# Mutating a nanobody against a Spirochaetota nucleotidyl transferase domain

The binder covered a patch where a helix with both charged and hydrophobic side chains lies beside a β-strand. The target was a polymerase nucleotidyl transferase domain-containing protein from Spirochaetota, possibly just one domain of it, and the binder was a 119-residue nanobody (VHH). All structures and binding outcomes here were computed, not measured.

Target sequence: MDPAVSYFSTLLRKKLSSNLKEVMLFGSRAREDHHEGSDYDFLIILDRKNKDIIKLIREIEIDFLNKYDTVSASIIYDESEWEKRKTFPIGINILREGKKI

Starting nanobody: QVQLVESGGGLVQAGGSLRLSCAASGITFSILEYGWYRQAPGKERELVAGIDYDDGSTYYADSVKGRFTISRDNAKNTVYLQMNSLKPEDTAVYYCAAFAMIRGLNVYWGQGTQVTVSS

The two are predicted to dock like this:
């Protein structure tokens, strides 16, 4: 597994604990058709979504940028939002190409 | 082309105030969130504040709570940072960011504006 992906997943699980339902890598890094400077795209599914949790995730993303000099960006849903988005183009693409991390 | 342009930086004495603006062009919808970040010389970039585009809910770094206020004007695609009770520790380049859903999630960064707080 890409060390940057492993770092992100580990830190996310540590900070969010049981509130984290799932995290997936998607986009060019999951398809393996990326270039060196490509962003890391993550889907984060939470039990509960609130501003304090969003702040924590944005702090993880800036830590990621500082450590790897590469942008990460996370789509953040709770479970009910994800159920709706599964049937939209973005959700279909993530389900097809995404990798659980 | 998506562009973010910060303005409003400058030199101010401790205890003073500044208001930063960040205008987003090339994005007319699909913005989910704005953020302000900063980087002091020799330090890592850090989160300052964020605001949800739709419902306006906000969050702040602990170091700025009560002193800084993030706001947005969606009609102008502009985010603001009102900085009050400035301290020398607030000296940094301030960057705005926009999170937008276009073909997936994208994060756009401005070029930064210098804020210098003298004692």
């Amino acid at each position: 597994m890409d060390p940057a992906v492993s770092y992100f997943s580990t830190l996310l699980r540590k900070k969010l604990s049981s509130n984290l339902k799932e995290v997936m890598l998607f986009g060019s890094r999951a398809r393996e058709d990326h270039h060196e400077g490509s962003d890391y795209d993550f889907l984060i599914i939470l039990d509960r979504k609130n501003k304090d949790i969003i702040k924590l995730i944005r702090e993880i993303e800036i830590d990621f940028l500082n450590k790897y000099d590469t942008v990460s960006a996370s789509i953040i849903y709770d479970e009910s939002e994800w159920e709706k988005r599964k049937t939209f183009p973005i959700g279909i693409n993530i389900l097809r190409e995404g990798k659980k991390i | 082309q998506v562009q973010l342009v910060e303005s409003g930086g400058g030199l101010v004495q401790a205890g003073g105030s500044l208001r930063l603006s960040c205008a987003a062009s090339g994005i007319t919808f699909s913005i989910l969130e704005y953020g302000w970040y900063r980087q002091a010389p020799g330090k890592e970039r850090e989160l300052v504040a964020g605001i949800d585009y739709d419902d306006g809910s906000t969050y702040y770094a602990d170091s700025v709570k009560g002193r800084f206020t993030i706001s947005r004007d969606n009609a102008k695609n502009t985010v603001y940072l009102q900085m009050n009770s400035l301290k020398p520790e607030d000296t940094a380049v301030y960057y705005c960011a926009a999170f937008a859903m276009i073909r997936g999630l994208n994060v756009y960064w401005g070029q930064g504006t210098q804020v210098t707080v003298s004692s």

Residues are numbered sequentially along each chain, not by an antibody scheme. The nanobody's framework, CDR1 and CDR2 met the target's helix from I54 to N66, while CDR3 reached the stretch from V71 to I75. A script chose the mutations, all in the binder. Each design was built on and compared with the template, the best design up to that point.

## 1. Y59M+F99Y

In the starting template, Y59 of CDR2 packed against target I54 and K55, and F99 of CDR3 against target R58. After Y59M+F99Y, the predicted affinity was far lower. No reliable pose emerged, so new contacts could not be read. Losing the flat ring at 59 or adding a hydroxyl at 99 could have been responsible.

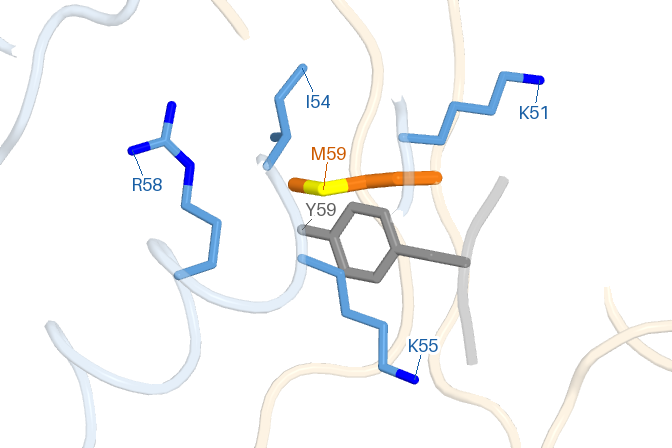
Y59M near target K51, I54, K55 and R58, with the old side chain gray, the new one orange and target residues blue. These views use one predicted model apiece and draw its polar contacts as dashes; only those that persist from model to model count as bonds in the text.

## 2. Y59W+F99G

Y59W enlarged the ring lying on target I54 and K55, while F99G removed the one on target R58. The consequence of this pair was much worse predicted binding. The binder's placement became uncertain. Tryptophan may have fitted poorly, and glycine left no side chain to cover the arginine.

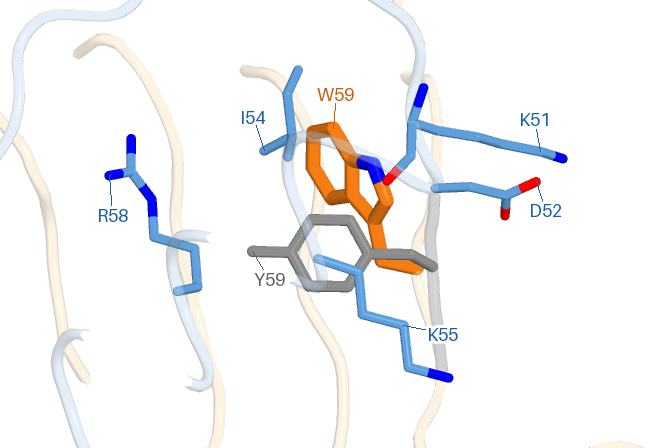
Y59W, overlaid on the template's pose, with target I54, K55 and R58.

## 3. E33R+G104R

E33 of CDR1 formed a salt bridge with target R58, and G104 of CDR3 only grazed target I90. When we introduced E33R+G104R, we saw far looser modelled binding. There was no dependable pose, but a positive charge facing R58 would plausibly turn attraction into repulsion.

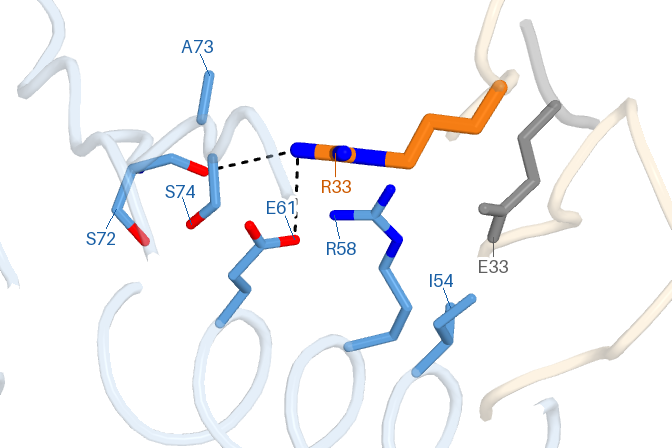
E33R with target I54, R58 and E61.

## 4. E33R+Y59S

E33R reversed the charge paired with target R58, and Y59S shortened the side chain resting on target I54 and K55. Should the binder carry both, its affinity was predicted to fall steeply. No convincing complex formed, perhaps because neighboring holds on the helix were disturbed together.

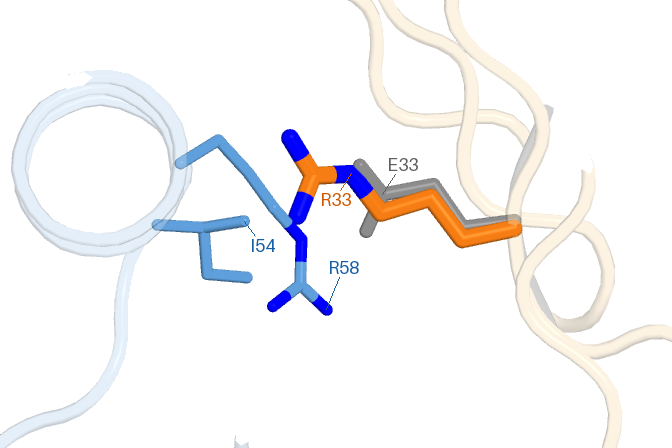
E33R, overlaid on the template's pose, with target I54 and R58.

## 5. E33M+L105G

E33M made the partner of target R58 neutral, while L105G removed a CDR3 side chain packed on target A73, S74 and I75. After these mutations, the computed affinity was much lower. The pose was unresolved. Methionine cannot form a salt bridge, and glycine probably left the strand uncovered.

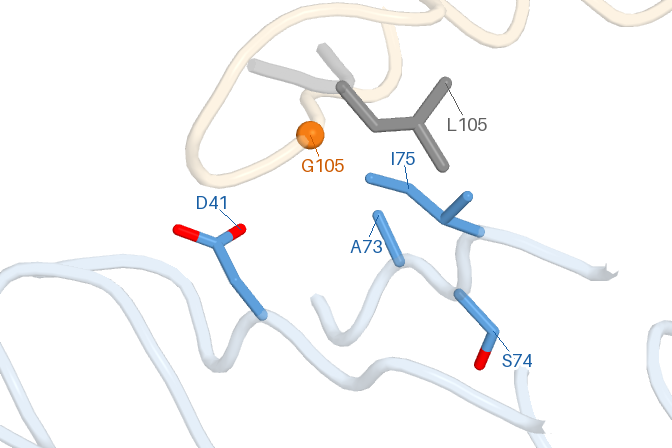
L105G, overlaid on the template's pose, with target A73, S74 and I75.

## 6. L105V+V107Y

Both positions lay in CDR3, L105 against target A73, S74 and I75, and V107 against target V71 and A73. For L105V+V107Y, the prediction was that binding worsened.

V105 kept target A73 and I75, lost S74, and reached F26 and D41. Y107 retained target V71 and A73, packed on E61, and hydrogen-bonded to R58 and E61. The binder's F99 also picked up target A73 and S74. These added contacts did not explain the decline.

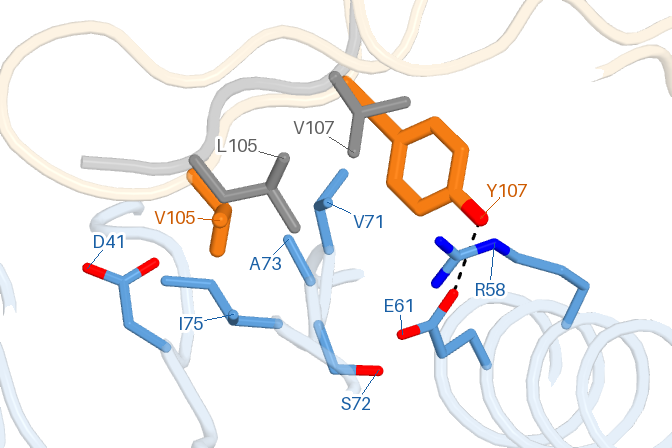
L105V+V107Y with target D41, R58, E61, V71, A73 and I75.

## 7. E33D+Y59E

E33D shortened the acid paired with target R58, and Y59E put an acid in place of the ring on target I54 and K55. With these introduced, we saw far looser predicted binding. No pose could be trusted. Aspartate may have fallen short of R58, and glutamate, though suited to lysine, is a poor partner for isoleucine.

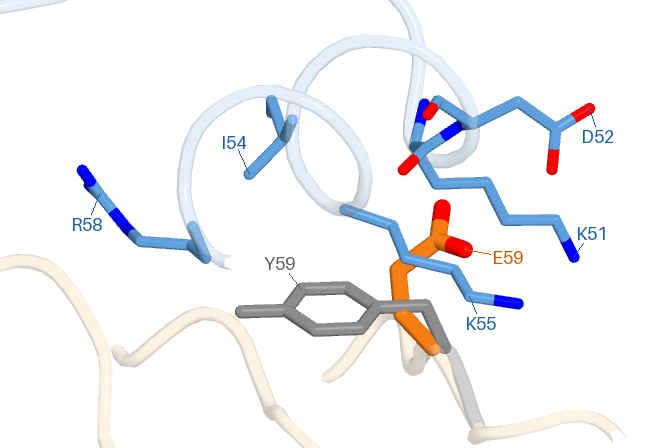
Y59E, overlaid on the template's pose, with target K51, I54 and K55.

## 8. E33Y+L105F

Aromatic rings replaced E33, the partner of target R58, and L105, which lay on target A73, S74 and I75. Should the binder carry E33Y+L105F, its affinity was expected to drop sharply. The binder found no settled position. The missing charge at 33 was one possible cause, though the added bulk at 105 could not be judged separately.

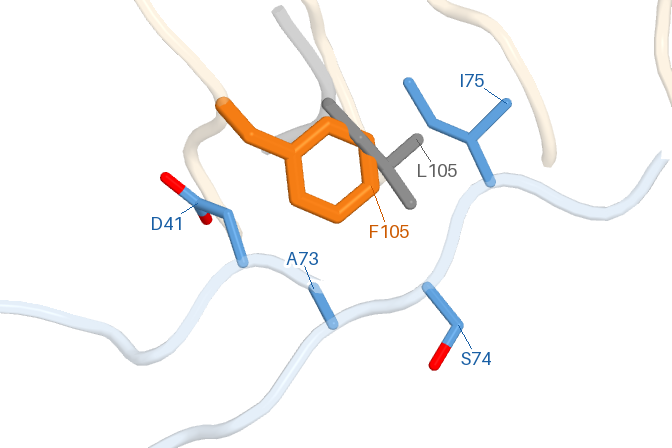
L105F with target D41, A73, S74 and I75.

## 9. F99L+L105T

F99L exchanged the ring on target R58 for an aliphatic group, and L105T put a small polar residue against target A73, S74 and I75. After both, the predicted affinity was far lower. With no credible pose, reduced hydrophobic coverage by CDR3 was only a tentative explanation.

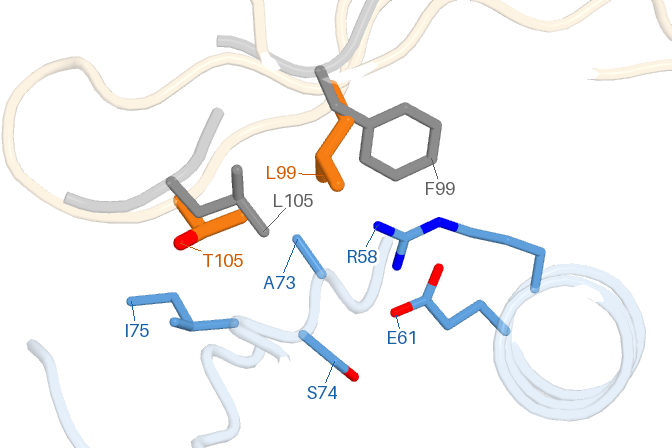
F99L+L105T, overlaid on the template's pose, with target R58, A73, S74 and I75.

## 10. E33D+F99G

Both original residues touched target R58, E33 through charge and F99 through packing. The consequence of E33D+F99G was much worse modelled binding. The complex was poorly defined, possibly because a shorter acid and a missing ring left R58 unsupported.

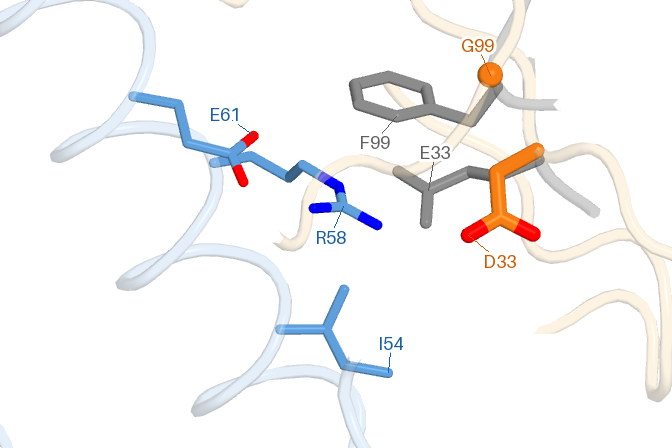
E33D+F99G, overlaid on the template's pose, with target I54, R58 and E61.

## 11. Y53R+V107A

Y53 of CDR2 had no consistent contact with the target, whereas V107 packed on target V71 and A73. When we introduced Y53R+V107A, computed binding was far looser. No reliable pose remained. Alanine may have underfilled its site, or arginine may have been unwelcome near a lysine-rich helix.

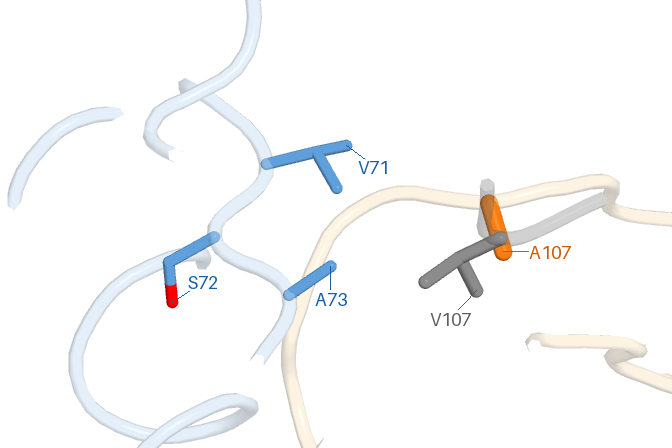
V107A, overlaid on the template's pose, with target V71, S72 and A73.

## 12. E33D+Y59D

Aspartates replaced E33, which paired with target R58, and Y59, which covered target I54 and K55. Should the binder carry this pair, its affinity was predicted to fall a long way. The placement was doubtful. As in design 7, negative charge alone seemed no substitute for reach and packing.

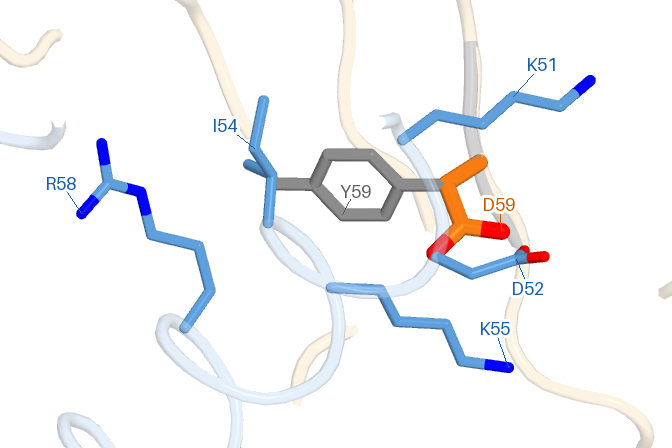
Y59D, overlaid on the template's pose, with target K51, I54 and K55.

## 13. E33F+F99V

E33F replaced the acid paired with target R58 by a ring, while F99V removed the ring already packed there. After this exchange, the modelled affinity was much lower. No clear pose formed, suggesting that a ring at 33 could not stand in for the original acid and ring together.

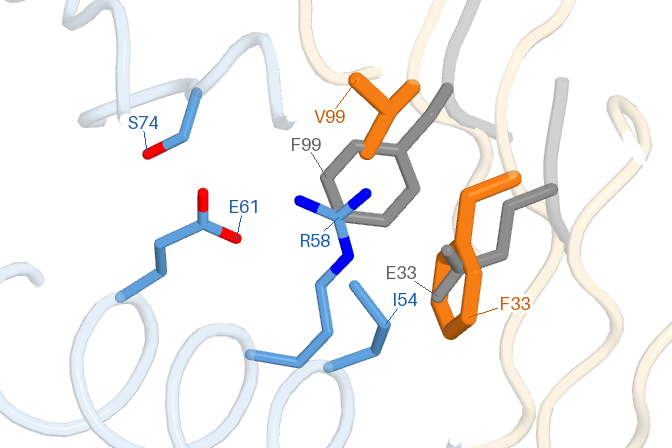
E33F+F99V with target I54, R58, E61 and S74.

## 14. F99E+G104W

F99 rested on target R58, and G104 made only glancing contact with target I90. For F99E+G104W, predicted binding worsened greatly. The pose was again uncertain. Glutamate could in principle pair with R58, but it might also repel nearby target E61, and tryptophan might have distorted the loop.

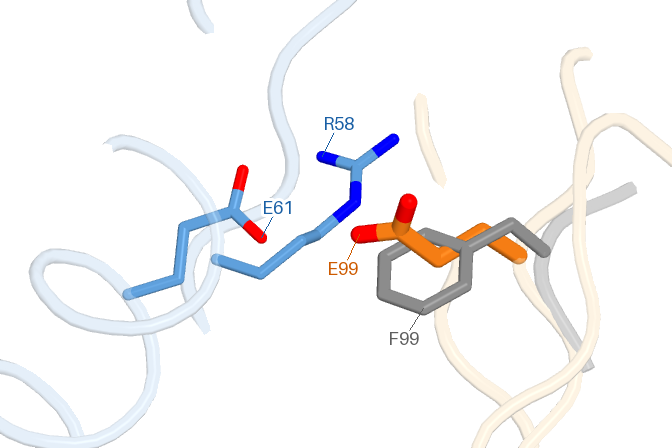
F99E, overlaid on the template's pose, with target R58 and E61.

## 15. F99Y+L105F

F99Y added a hydroxyl to the ring on target R58, and L105F enlarged the side chain on target A73, S74 and I75. When we introduced both, we saw tighter predicted binding, and this design became the template.

Y99 and F105 kept their predecessors' partners, and the binder's M101 gained packing on target I90. Fuller hydrophobic coverage may have helped, although neither mutation could be credited alone. Their tolerance here pointed to Y59M and E33Y as the likelier problems in designs 1 and 8.

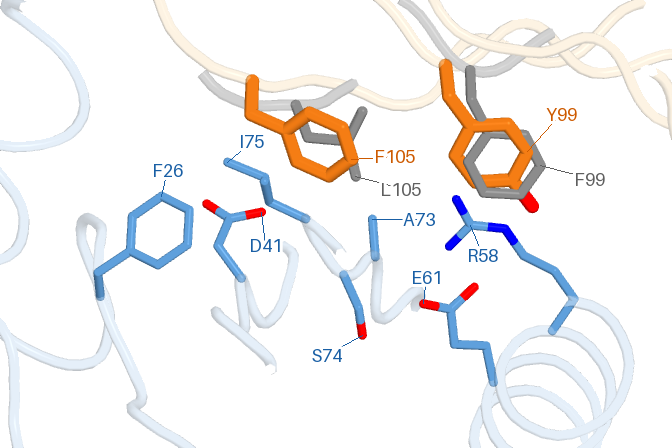
F99Y+L105F with target R58, E61, A73, S74 and I75.

## 16. T58D+F105I

In the new template, T58 of CDR2 only brushed target K51, and F105 packed on target A73, S74 and I75. Should the binder carry T58D+F105I, its affinity was predicted to rise. This design became the template, retaining Y99.

The binder's D58 made a salt bridge and a backbone hydrogen bond with target K51, while I105 held the same strand residues. Binder V107 gained packing on target V71, and M101 lost target I90. The new charge pair was a plausible source of the gain, but it was not tested apart from F105I.

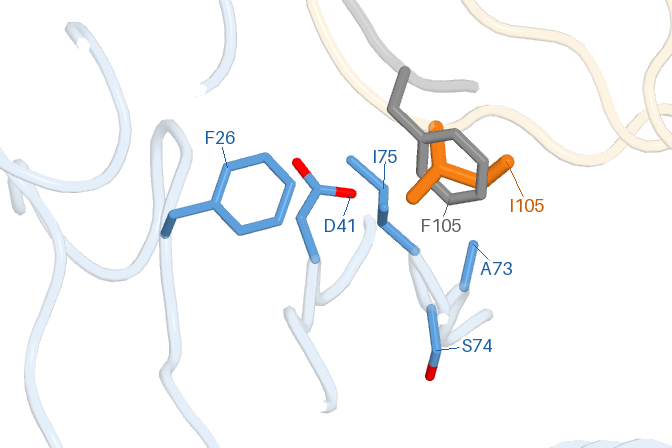
F105I with target F26, D41, A73, S74 and I75.

## The resulting nanobody

Design 16 was the best overall. It carried T58D+F99Y+L105I relative to the start, with better predicted binding and a confidently modelled interface.

Final sequence: QVQLVESGGGLVQAGGSLRLSCAASGITFSILEYGWYRQAPGKERELVAGIDYDDGSDYYADSVKGRFTISRDNAKNTVYLQMNSLKPEDTAVYYCAAYAMIRGINVYWGQGTQVTVSS

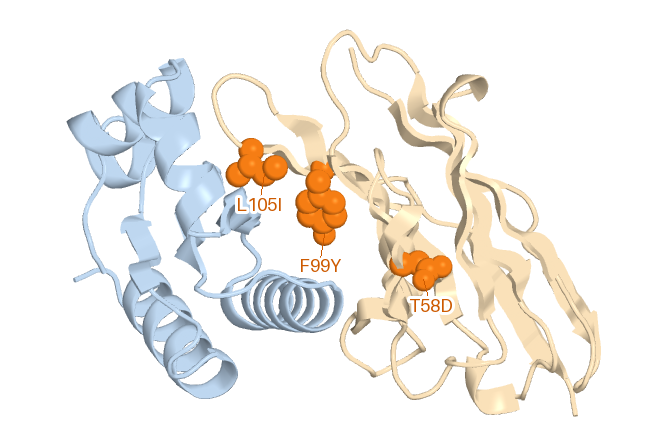
The final complex, with the target pale blue, the binder pale orange and side chains that differ from the start as orange spheres.

## What the target wants from a binder

Along the helix, the predictions favored acids facing the basic residues: binder E33 with target R58, D58 with K51, and D62 with K55. They also favored rings alongside, with binder Y59 on target I54 and K55, and tyrosine or phenylalanine at 99 on target R58. The unmutated framework contributed Y37, R45 and W109 around target I62, L47 on E59, and E44 and R45 at N66.

Along the strand, they favored hydrophobic CDR3 side chains: isoleucine, phenylalanine or leucine at 105 over target A73 to I75, supported by binder M101 and V107.

The predictions argued against replacing E33, even with aspartate, replacing Y59, removing the ring at 99, or making 105 small or polar. Changes at 104 and 107 also appeared only in poorer designs. Because every mutation came with a partner, these cautions rest on patterns across pairs rather than on isolated effects.